# Nanobody design against a DUF4426 domain-containing protein

The target was a DUF4426 domain-containing protein from Gammaproteobacteria, possibly a single domain of it. Its site combined strands bearing both polar and nonpolar side chains with a neighboring helical region rich in hydrophobic ones.

Target sequence: MRVALSILLSLCLLGTAQAEQKQRFGNYDVHYSIVNTTFLKPDVAKAYGITRGDDRFILNISVRELQADGSDVARKSEVSGTVFNLIHRKSLDFQEIDERDAIYYIAQFTADNKEMLDFTLSIKPDSSARSYKLQFNKKLYTGK

Starting nanobody (VHH) sequence: EVQLVESGGGLVQAGGSLRLSCVASGITLSRFATAWYRQPPGNERDWVATIFFGKPTYADSVKGRFTVSRDNAKNTLYLQMNSLEPEDTATYYCWDPSKDIWGQGTLVTVSS

Structure prediction before any mutation:
């Protein structure tokens, strides 16, 4: 009974506790996350053409196609989108990083401390005839 | 509830090995950026290892002895620690920088 109750409470909190890091579209899971560039060692950032800074961030997109056996596989995709700060809407420039078992689409952007940004992305997996629209917002924190 | 939970710590003799696990629940652990830190007794938290876009990097003090890896199907980050030294004694934490979430830590004690 304690185990069942703990499992139910955990499941109930999944939908309300934190912003979702993925969204499912048909047979695709689209993972998205944001990292401040200062977490990167300088040589790692340089290797990927990333400018480090307290107000500089990376948006990462990864598209996984669900397989019949319950596994997933990385899929190349067309990824585009914008970021909106209540005044200006700017296009995001995505680069593809192919790391064999994973494919990432990253875009660099800037934000002021505690700025709320709205992201609107279009994602078309190469194995899909459809484009999917991913929207989310994120409050950004500069420096620590 | 959203949390990261470290496990696998304990008492081990110098020269020994331990494997730490960090299991994420309530969230999907970041696929592109995760890290291990440690806090020696009475000291500040030190960086140990990072995976970024599948590339591991290590602090000089652990390079060649520690290996970080990730199992996405199990939503788990691992730290394999070999050739442990008394100076490796610390509470070990995993961190998801995309959510700025830390685990509660697992204690590793290396005796001489």
């Amino acid at each position: 009974m304690r185990v069942a109750l703990s499992i139910l409470l955990s499941l109930c909190l999944l939908g309300t506790a934190q912003a979702e890091q993925k969204q499912r579209f048909g047979n695709y899971d689209v993972h998205y996350s944001i990292v401040n560039t200062t977490f990167l060692k300088p040589d790692v950032a340089k290797a990927y053409g990333i400018t480090r800074g307290d107000d500089r961030f990376i948006l990462n997109i990864s598209v996984r196609e669900l397989q019949a056996d319950g596994s997933d596989v990385a899929r190349k995709s067309e990824v585009s989108g914008t970021v909106f700060n209540l005044i200006h809407r700017k296009s995001l420039d995505f680069q593809e990083i192919d790391e064999r078992d994973a494919i990432y689409y990253i875009a660099q952007f800037t934000a002021d401390n505690k700025e709320m940004l709205d992201f609107t992305l279009s994602i078309k997996p190469d194995s899909s005839a459809r484009s999917y629209k991913l929207q989310f917002n994120k409050k950004l924190y500069t420096g620590k | 509830e959203v949390q990261l939970v470290e496990s696998g710590g304990g008492l081990v003799q110098a020269g020994g090995s331990l494997r730490l696990s960090c299991v994420a629940s309530g969230i999907t652990l970041s696929r592109f950026a995760t890290a291990w830190y440690r806090q020696p007794p009475g000291n500040e938290r030190d960086w140990v290892a990072t995976i970024f876009f599948g590339k591991p990097t290590y602090a000089d003090s652990v390079k060649g002895r520690f290996t970080v890896s990730r199992d996405n199907a199990k939503n788990t980050l691992y730290l394999q620690m070999n050739s442990l030294e008394p100076e490796d004694t610390a509470t070990y934490y995993c961190w998801d920088p995309s959510k700025d979430i830390w685990g509660q830590g697992t204690l590793v004690t290396v005796s001489s």

Numbering ran sequentially along each chain, not by an antibody scheme. At the start, the binder's CDR1 placed Arg31 and Phe32 against the target's strands. In CDR2, Phe52 and Phe53 covered a hydrophobic patch that included target Leu40, Val44, Tyr48, Ile58 and Ile106. In CDR3, Trp95 and Pro97 rested on target Phe39.

Structures and outcomes alike were computed, with each effect judged by a structure prediction model's interface score and nothing measured in a lab. Each candidate was made from, and compared with, the best design so far, called the template.

1. The first candidate swapped binder Ala33 to Pro in CDR1 and was a poorer predicted binder. Ala33 had only grazed target Val35, and the variant could not be placed reliably. Proline restricts the backbone and lacks an amide hydrogen, so it may have distorted the segment carrying binder Phe32.

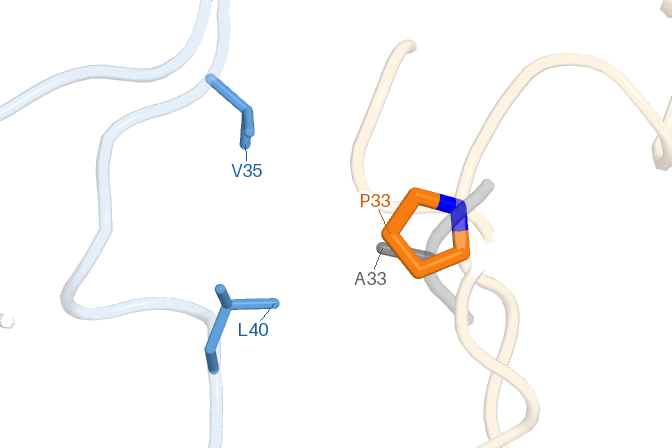
Binder Ala33 to Pro, with the old side chain in gray, the new one in orange, and target Val35 and Leu40 in blue. Dashes in these pictures mark polar contacts in a single prediction; some don't hold up in repeat predictions, and the text doesn't count them.

2. Swapping binder Arg31 to Ser, Pro97 to Asp and Lys99 to Met was computed to be unfavorable. Arg31 had formed a salt bridge with target Asp72, Pro97 had lain against target Phe39, and Lys99 had hydrogen-bonded to target Gln21. All of these were put at risk, but with no dependable model of the complex, no single swap could be blamed.

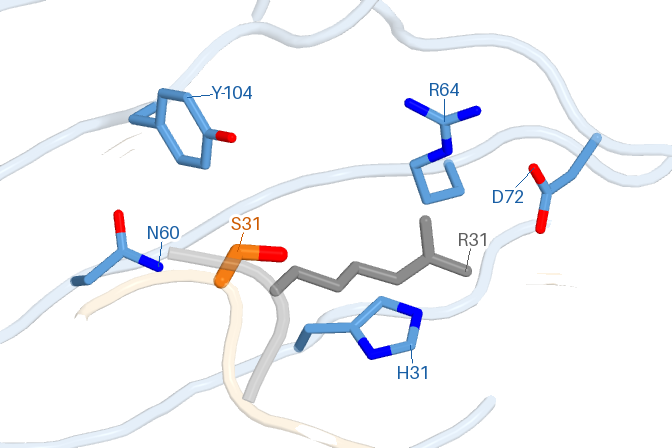
Binder Arg31 to Ser, laid onto the earlier design's pose, with target His31, Asn60, Arg64, Asp72 and Tyr104.

3. Binder Ile27 to Val in CDR1, with Asp96 to Phe and Ser98 to Asp in CDR3, was inferior by the score. Of the old residues, only Ser98 had reached the target, lightly, around Ser33, Ile34 and Val35. A charge beside that partly nonpolar strand may have been costly, although the variant's placement was uncertain and the swaps were not separated.

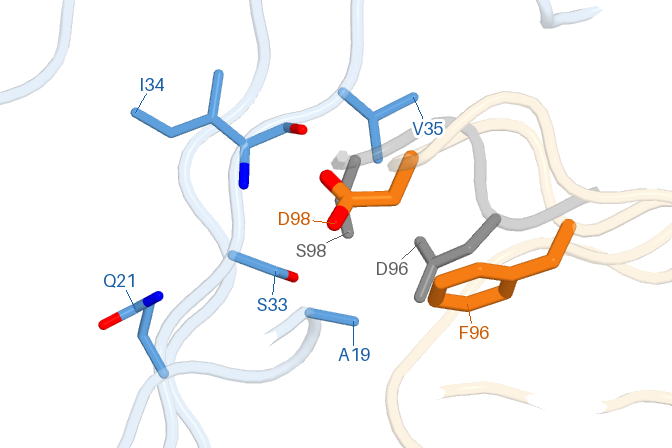
Binder Ser98 to Asp and Asp96 to Phe, with target Ala19, Gln21, Ser33, Ile34 and Val35.

4. On its own, binder Pro97 to Leu was predicted to be damaging. The proline had sat against target Phe39, and no trustworthy arrangement emerged with leucine. Since leucine is also nonpolar, the position probably depended on proline's compact ring or its hold on the shape of CDR3.

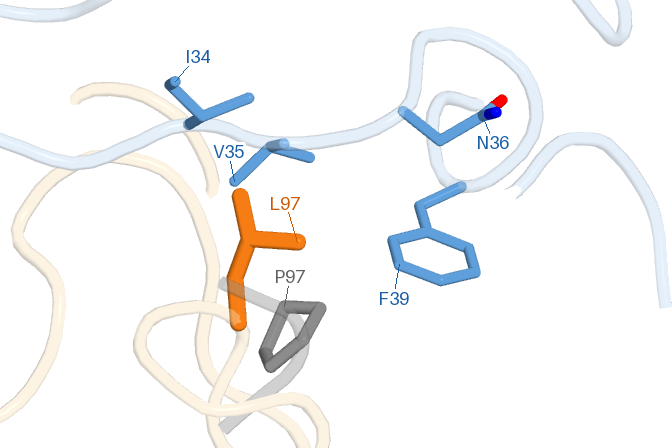
Binder Pro97 to Leu, laid onto the earlier design's pose, with target Ile34, Val35, Asn36 and Phe39.

5. Binder Gly26 to Asn in CDR1 was predicted to be tolerated, without a gain, and was not kept. Neither residue made steady contact with the target. Binder Arg31 lost its packing against target His31 at no evident cost.

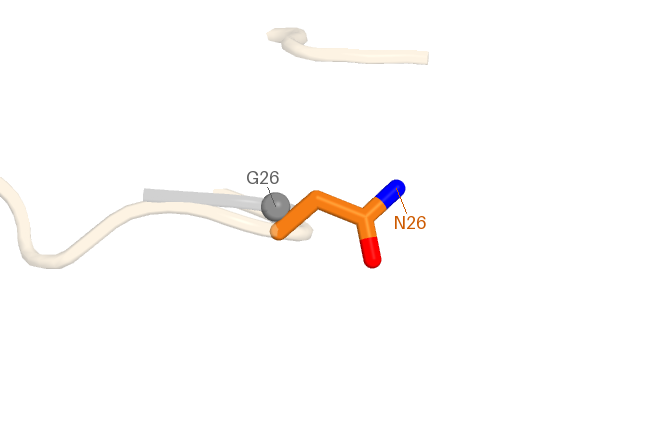
Binder Gly26 to Asn, with the old binder laid onto the new pose and no target residue close enough to draw.

6. This candidate combined binder Thr28 to Leu, Arg31 to Tyr, Phe32 to Leu and Asp100 to Asn, and was about level by the score. Leu28 gained packing against target His31. Tyr31 gave up the salt bridge to target Asp72 but removed the like-charge pairing with Arg64, lying against His31, Ser62 and Tyr104. Leu32 only brushed the strands that phenylalanine had covered, and position 100 stayed out of contact. Gains and losses may have canceled, and the template was unchanged.

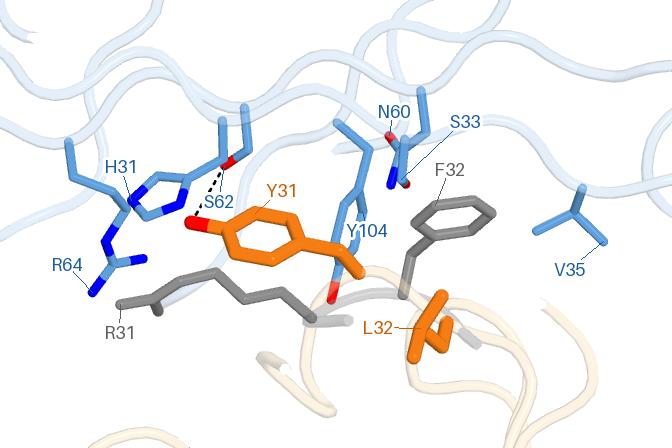
Binder Arg31 to Tyr and Phe32 to Leu, with target His31, Ser33, Val35, Asn60, Ser62, Arg64 and Tyr104.

7. Together, binder Arg31 to Glu, Phe32 to Ile, Lys99 to His and Asp100 to Asn were computed to be roughly neutral and were not adopted. The old residues had engaged target Asp72, Tyr104 and Gln21, among others. The new complex was too uncertain for its contacts to explain the result.

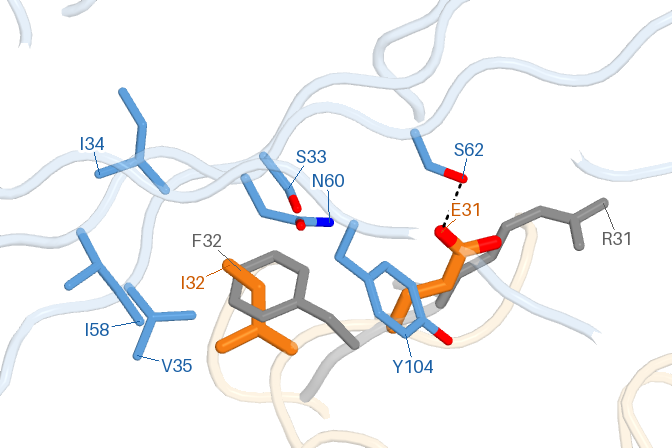
Binder Phe32 to Ile and Arg31 to Glu, with target Ser33, Ile34, Val35, Ile58, Asn60, Ser62 and Tyr104.

8. Swapping binder Ile27 to His gave neither a better nor a poorer predicted binder, so the starting design remained the template. Ile27 had no steady target contact, which fitted the outcome, though the histidine variant could not be positioned with confidence.

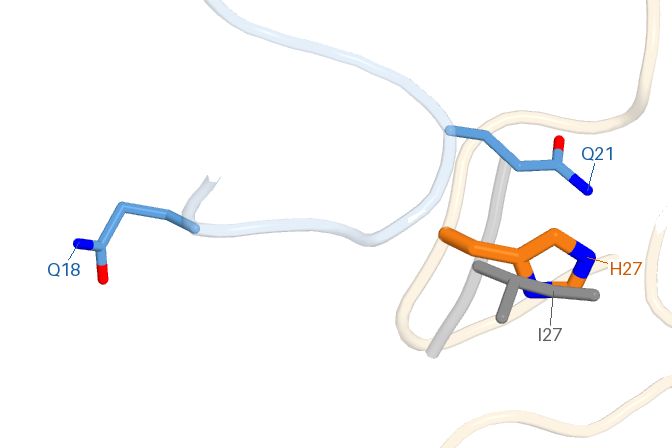
Binder Ile27 to His, with target Gln18 and Gln21.

9. Binder Gly54 to Ser in CDR2 was predicted to be advantageous. Glycine had merely skimmed target Tyr104, whereas serine hydrogen-bonded to target Glu99, and binder Phe53 gained contact with target Asn60. A small hydroxyl suits a carboxylate beside a hydrophobic patch, which probably explained the benefit. It came even though binder Arg31 lost its contacts with target Asp72 and His31, and binder Phe32 left target Tyr104. This candidate became the template.

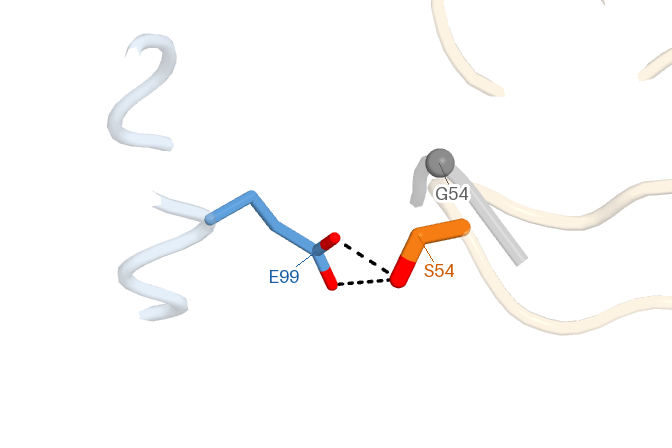
Binder Gly54 to Ser, with target Glu99.

10. With binder Ser98 to Phe, the candidate was a far poorer predicted binder. Serine had sat just within reach of target Ile34 and Val35. There may have been no room for an aromatic ring against that strand, but no reliable structure was available to confirm it.

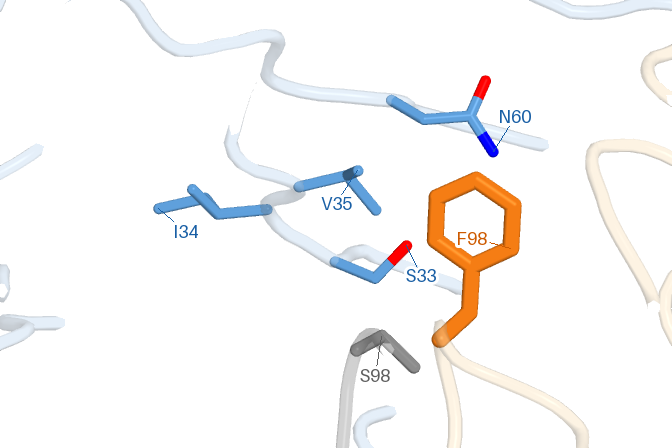
Binder Ser98 to Phe, with target Ser33, Ile34, Val35 and Asn60.

11. The combination of binder Arg31 to Asn, Phe53 to Leu and Lys55 to Leu was superior by the score. Asn31 removed a positive charge near target Arg64, hydrogen-bonded to target Asn60 and kept the backbone bond to target Tyr104. Leu53 still met target Tyr48 and Tyr104, trading Asn60 and Ile106 for Ile97. Leu55 leaned on target Val44, where lysine had leaned on Tyr48, and binder Phe32 regained target Tyr104. A neutral amide plausibly suited the polar strand face, but no swap was isolated. All three were carried forward.

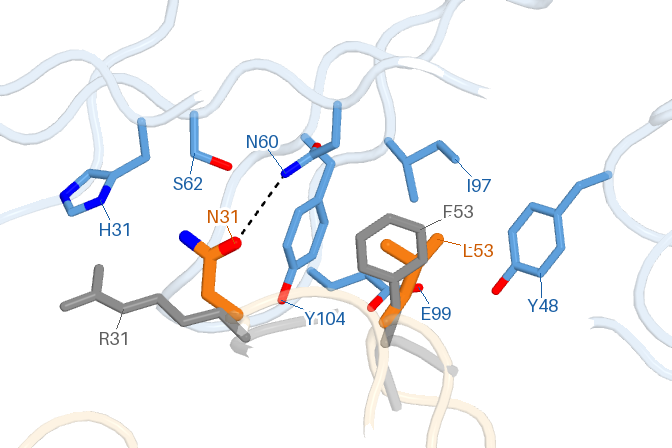
Binder Phe53 to Leu and Arg31 to Asn, with target His31, Tyr48, Asn60, Ser62, Ile97, Glu99 and Tyr104.

12. Binder Phe52 to Met was computed to be strongly unfavorable. The ring had nestled among target Phe39, Leu40, Val44, Tyr48, Ile50 and Ile58, and the methionine variant found no convincing fit. This hollow seemed to need a broad, rigid side chain, with hydrophobicity alone being insufficient.

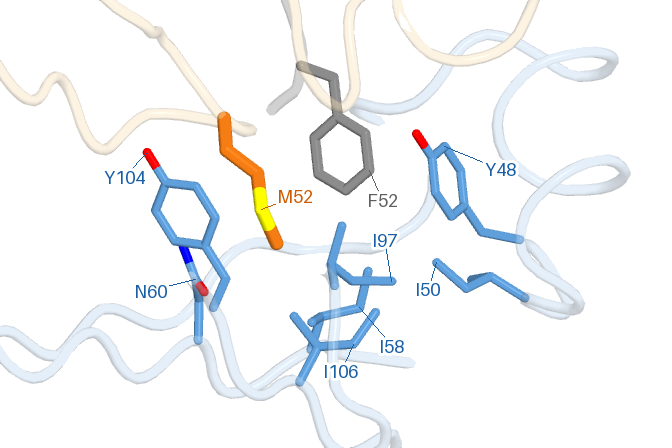
Binder Phe52 to Met, with target Tyr48, Ile50, Ile58, Asn60, Ile97, Tyr104 and Ile106.

13. Swapping binder Lys99 to Thr in CDR3 produced a better predicted binder. Lysine had lain against target Gln21, while threonine met target Ala19, and the backbone of binder Ser98 gained a hydrogen bond to target Lys138. A shorter, uncharged side chain may have let the loop settle near that lysine. Thr99 joined the template.

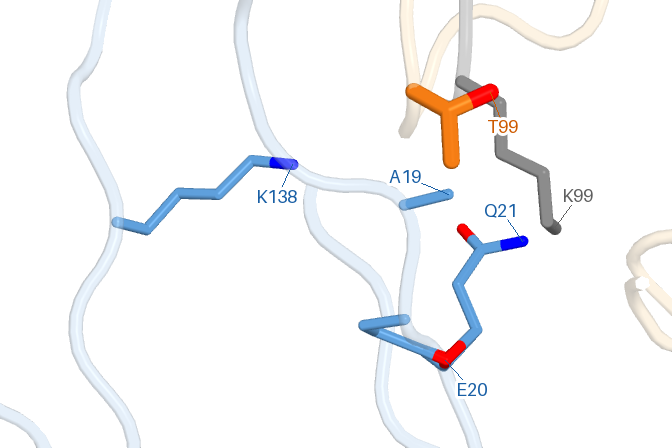
Binder Lys99 to Thr, with target Ala19, Glu20, Gln21 and Lys138.

14. Binder Ala33 to Gly, Thr34 to Gly, Thr57 to Val and Asp100 to Glu were jointly computed to be favorable. Their own contacts explained little. Position 33 lost its packing against target Phe39, position 100 lost a faint touch on target Lys144, and positions 34 and 57 remained marginal. Elsewhere, binder Phe52 left target Ile50, while binder Asn31 gained hydrogen bonds to target Ser33 and the backbone of target His31. The glycines may have let CDR1 seat more closely, though they were not tested alone. All four swaps entered the template.

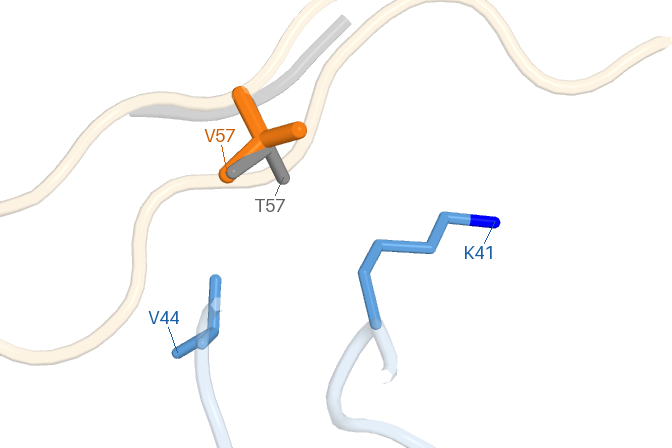
Binder Thr57 to Val, with target Lys41 and Val44.

15. A candidate with binder Asn31 to Thr, Thr50 to Ile, Leu53 to Tyr and Asp96 to Asn was far inferior by the score and was dropped. Thr31 kept only part of asparagine's hydrogen-bond network, losing the bonds to target His31 and Ser62, among others. Binder Thr28 lost its bond to target Gln21, binder Phe32 left target Leu59 and Ile106, and Asn96 made no steady contact. Ile50 added packing against target Lys41 and Tyr53 bonded to target Asn60, but the loosening of CDR1 may have outweighed these CDR2 gains.

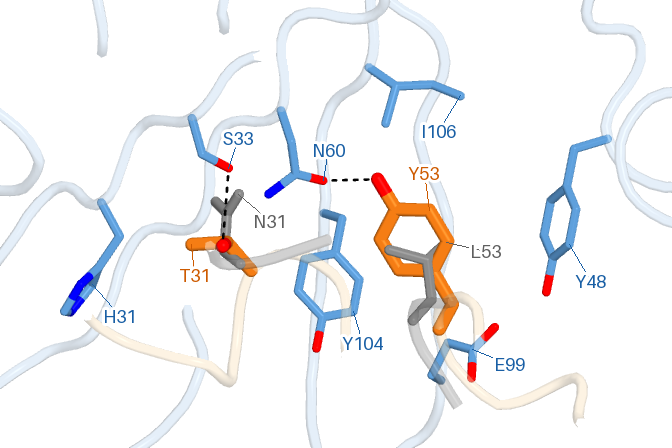
Binder Asn31 to Thr and Leu53 to Tyr, with target His31, Ser33, Tyr48, Asn60, Glu99, Tyr104 and Ile106.

The best design was candidate 14, a far better predicted binder than the start, with a confidently modeled interface. It carried the swaps from candidates 9, 11, 13 and 14.

Final sequence: EVQLVESGGGLVQAGGSLRLSCVASGITLSNFGGAWYRQPPGNERDWVATIFLSLPVYADSVKGRFTVSRDNAKNTLYLQMNSLEPEDTATYYCWDPSTEIWGQGTLVTVSS

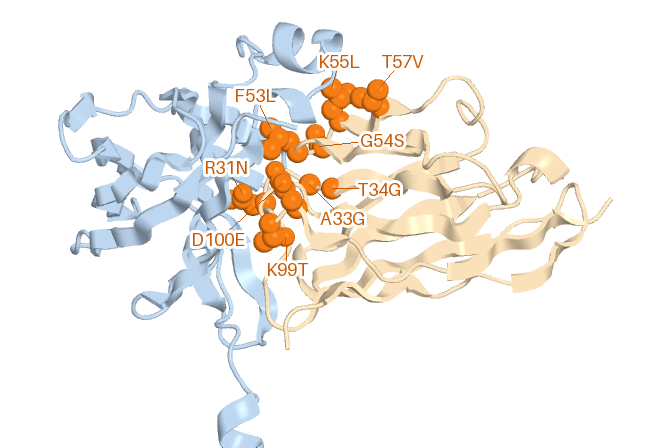
The whole final complex, with the target in pale blue, the binder in pale orange, and side chains that differ from the start as orange spheres.

Overall, the predictions favored a binder that matched both halves of the site. On the hydrophobic side, they favored an aromatic Phe52 in the hollow, with nonpolar Leu53 and Leu55 nearby, and Thr50, Trp95 and Pro97 around target Phe39. On the strands, the favored design used a neutral Asn31 to hydrogen-bond with target His31, Ser33, Asn60 and Ser62, while binder Phe32 packed alongside, followed by two glycines. At the edges, small polar residues were preferred: Ser54 facing target Glu99, Ser98 bonding to the backbone of target Ile34, and Thr99 beside target Ala19.

The single swaps argued against proline at binder position 33, leucine at 97 and, most strongly, methionine at 52 or a bulky ring at 98. The starting salt bridge to target Asp72 appeared dispensable, whereas extra CDR2 contact was not favored when it came with a looser CDR1.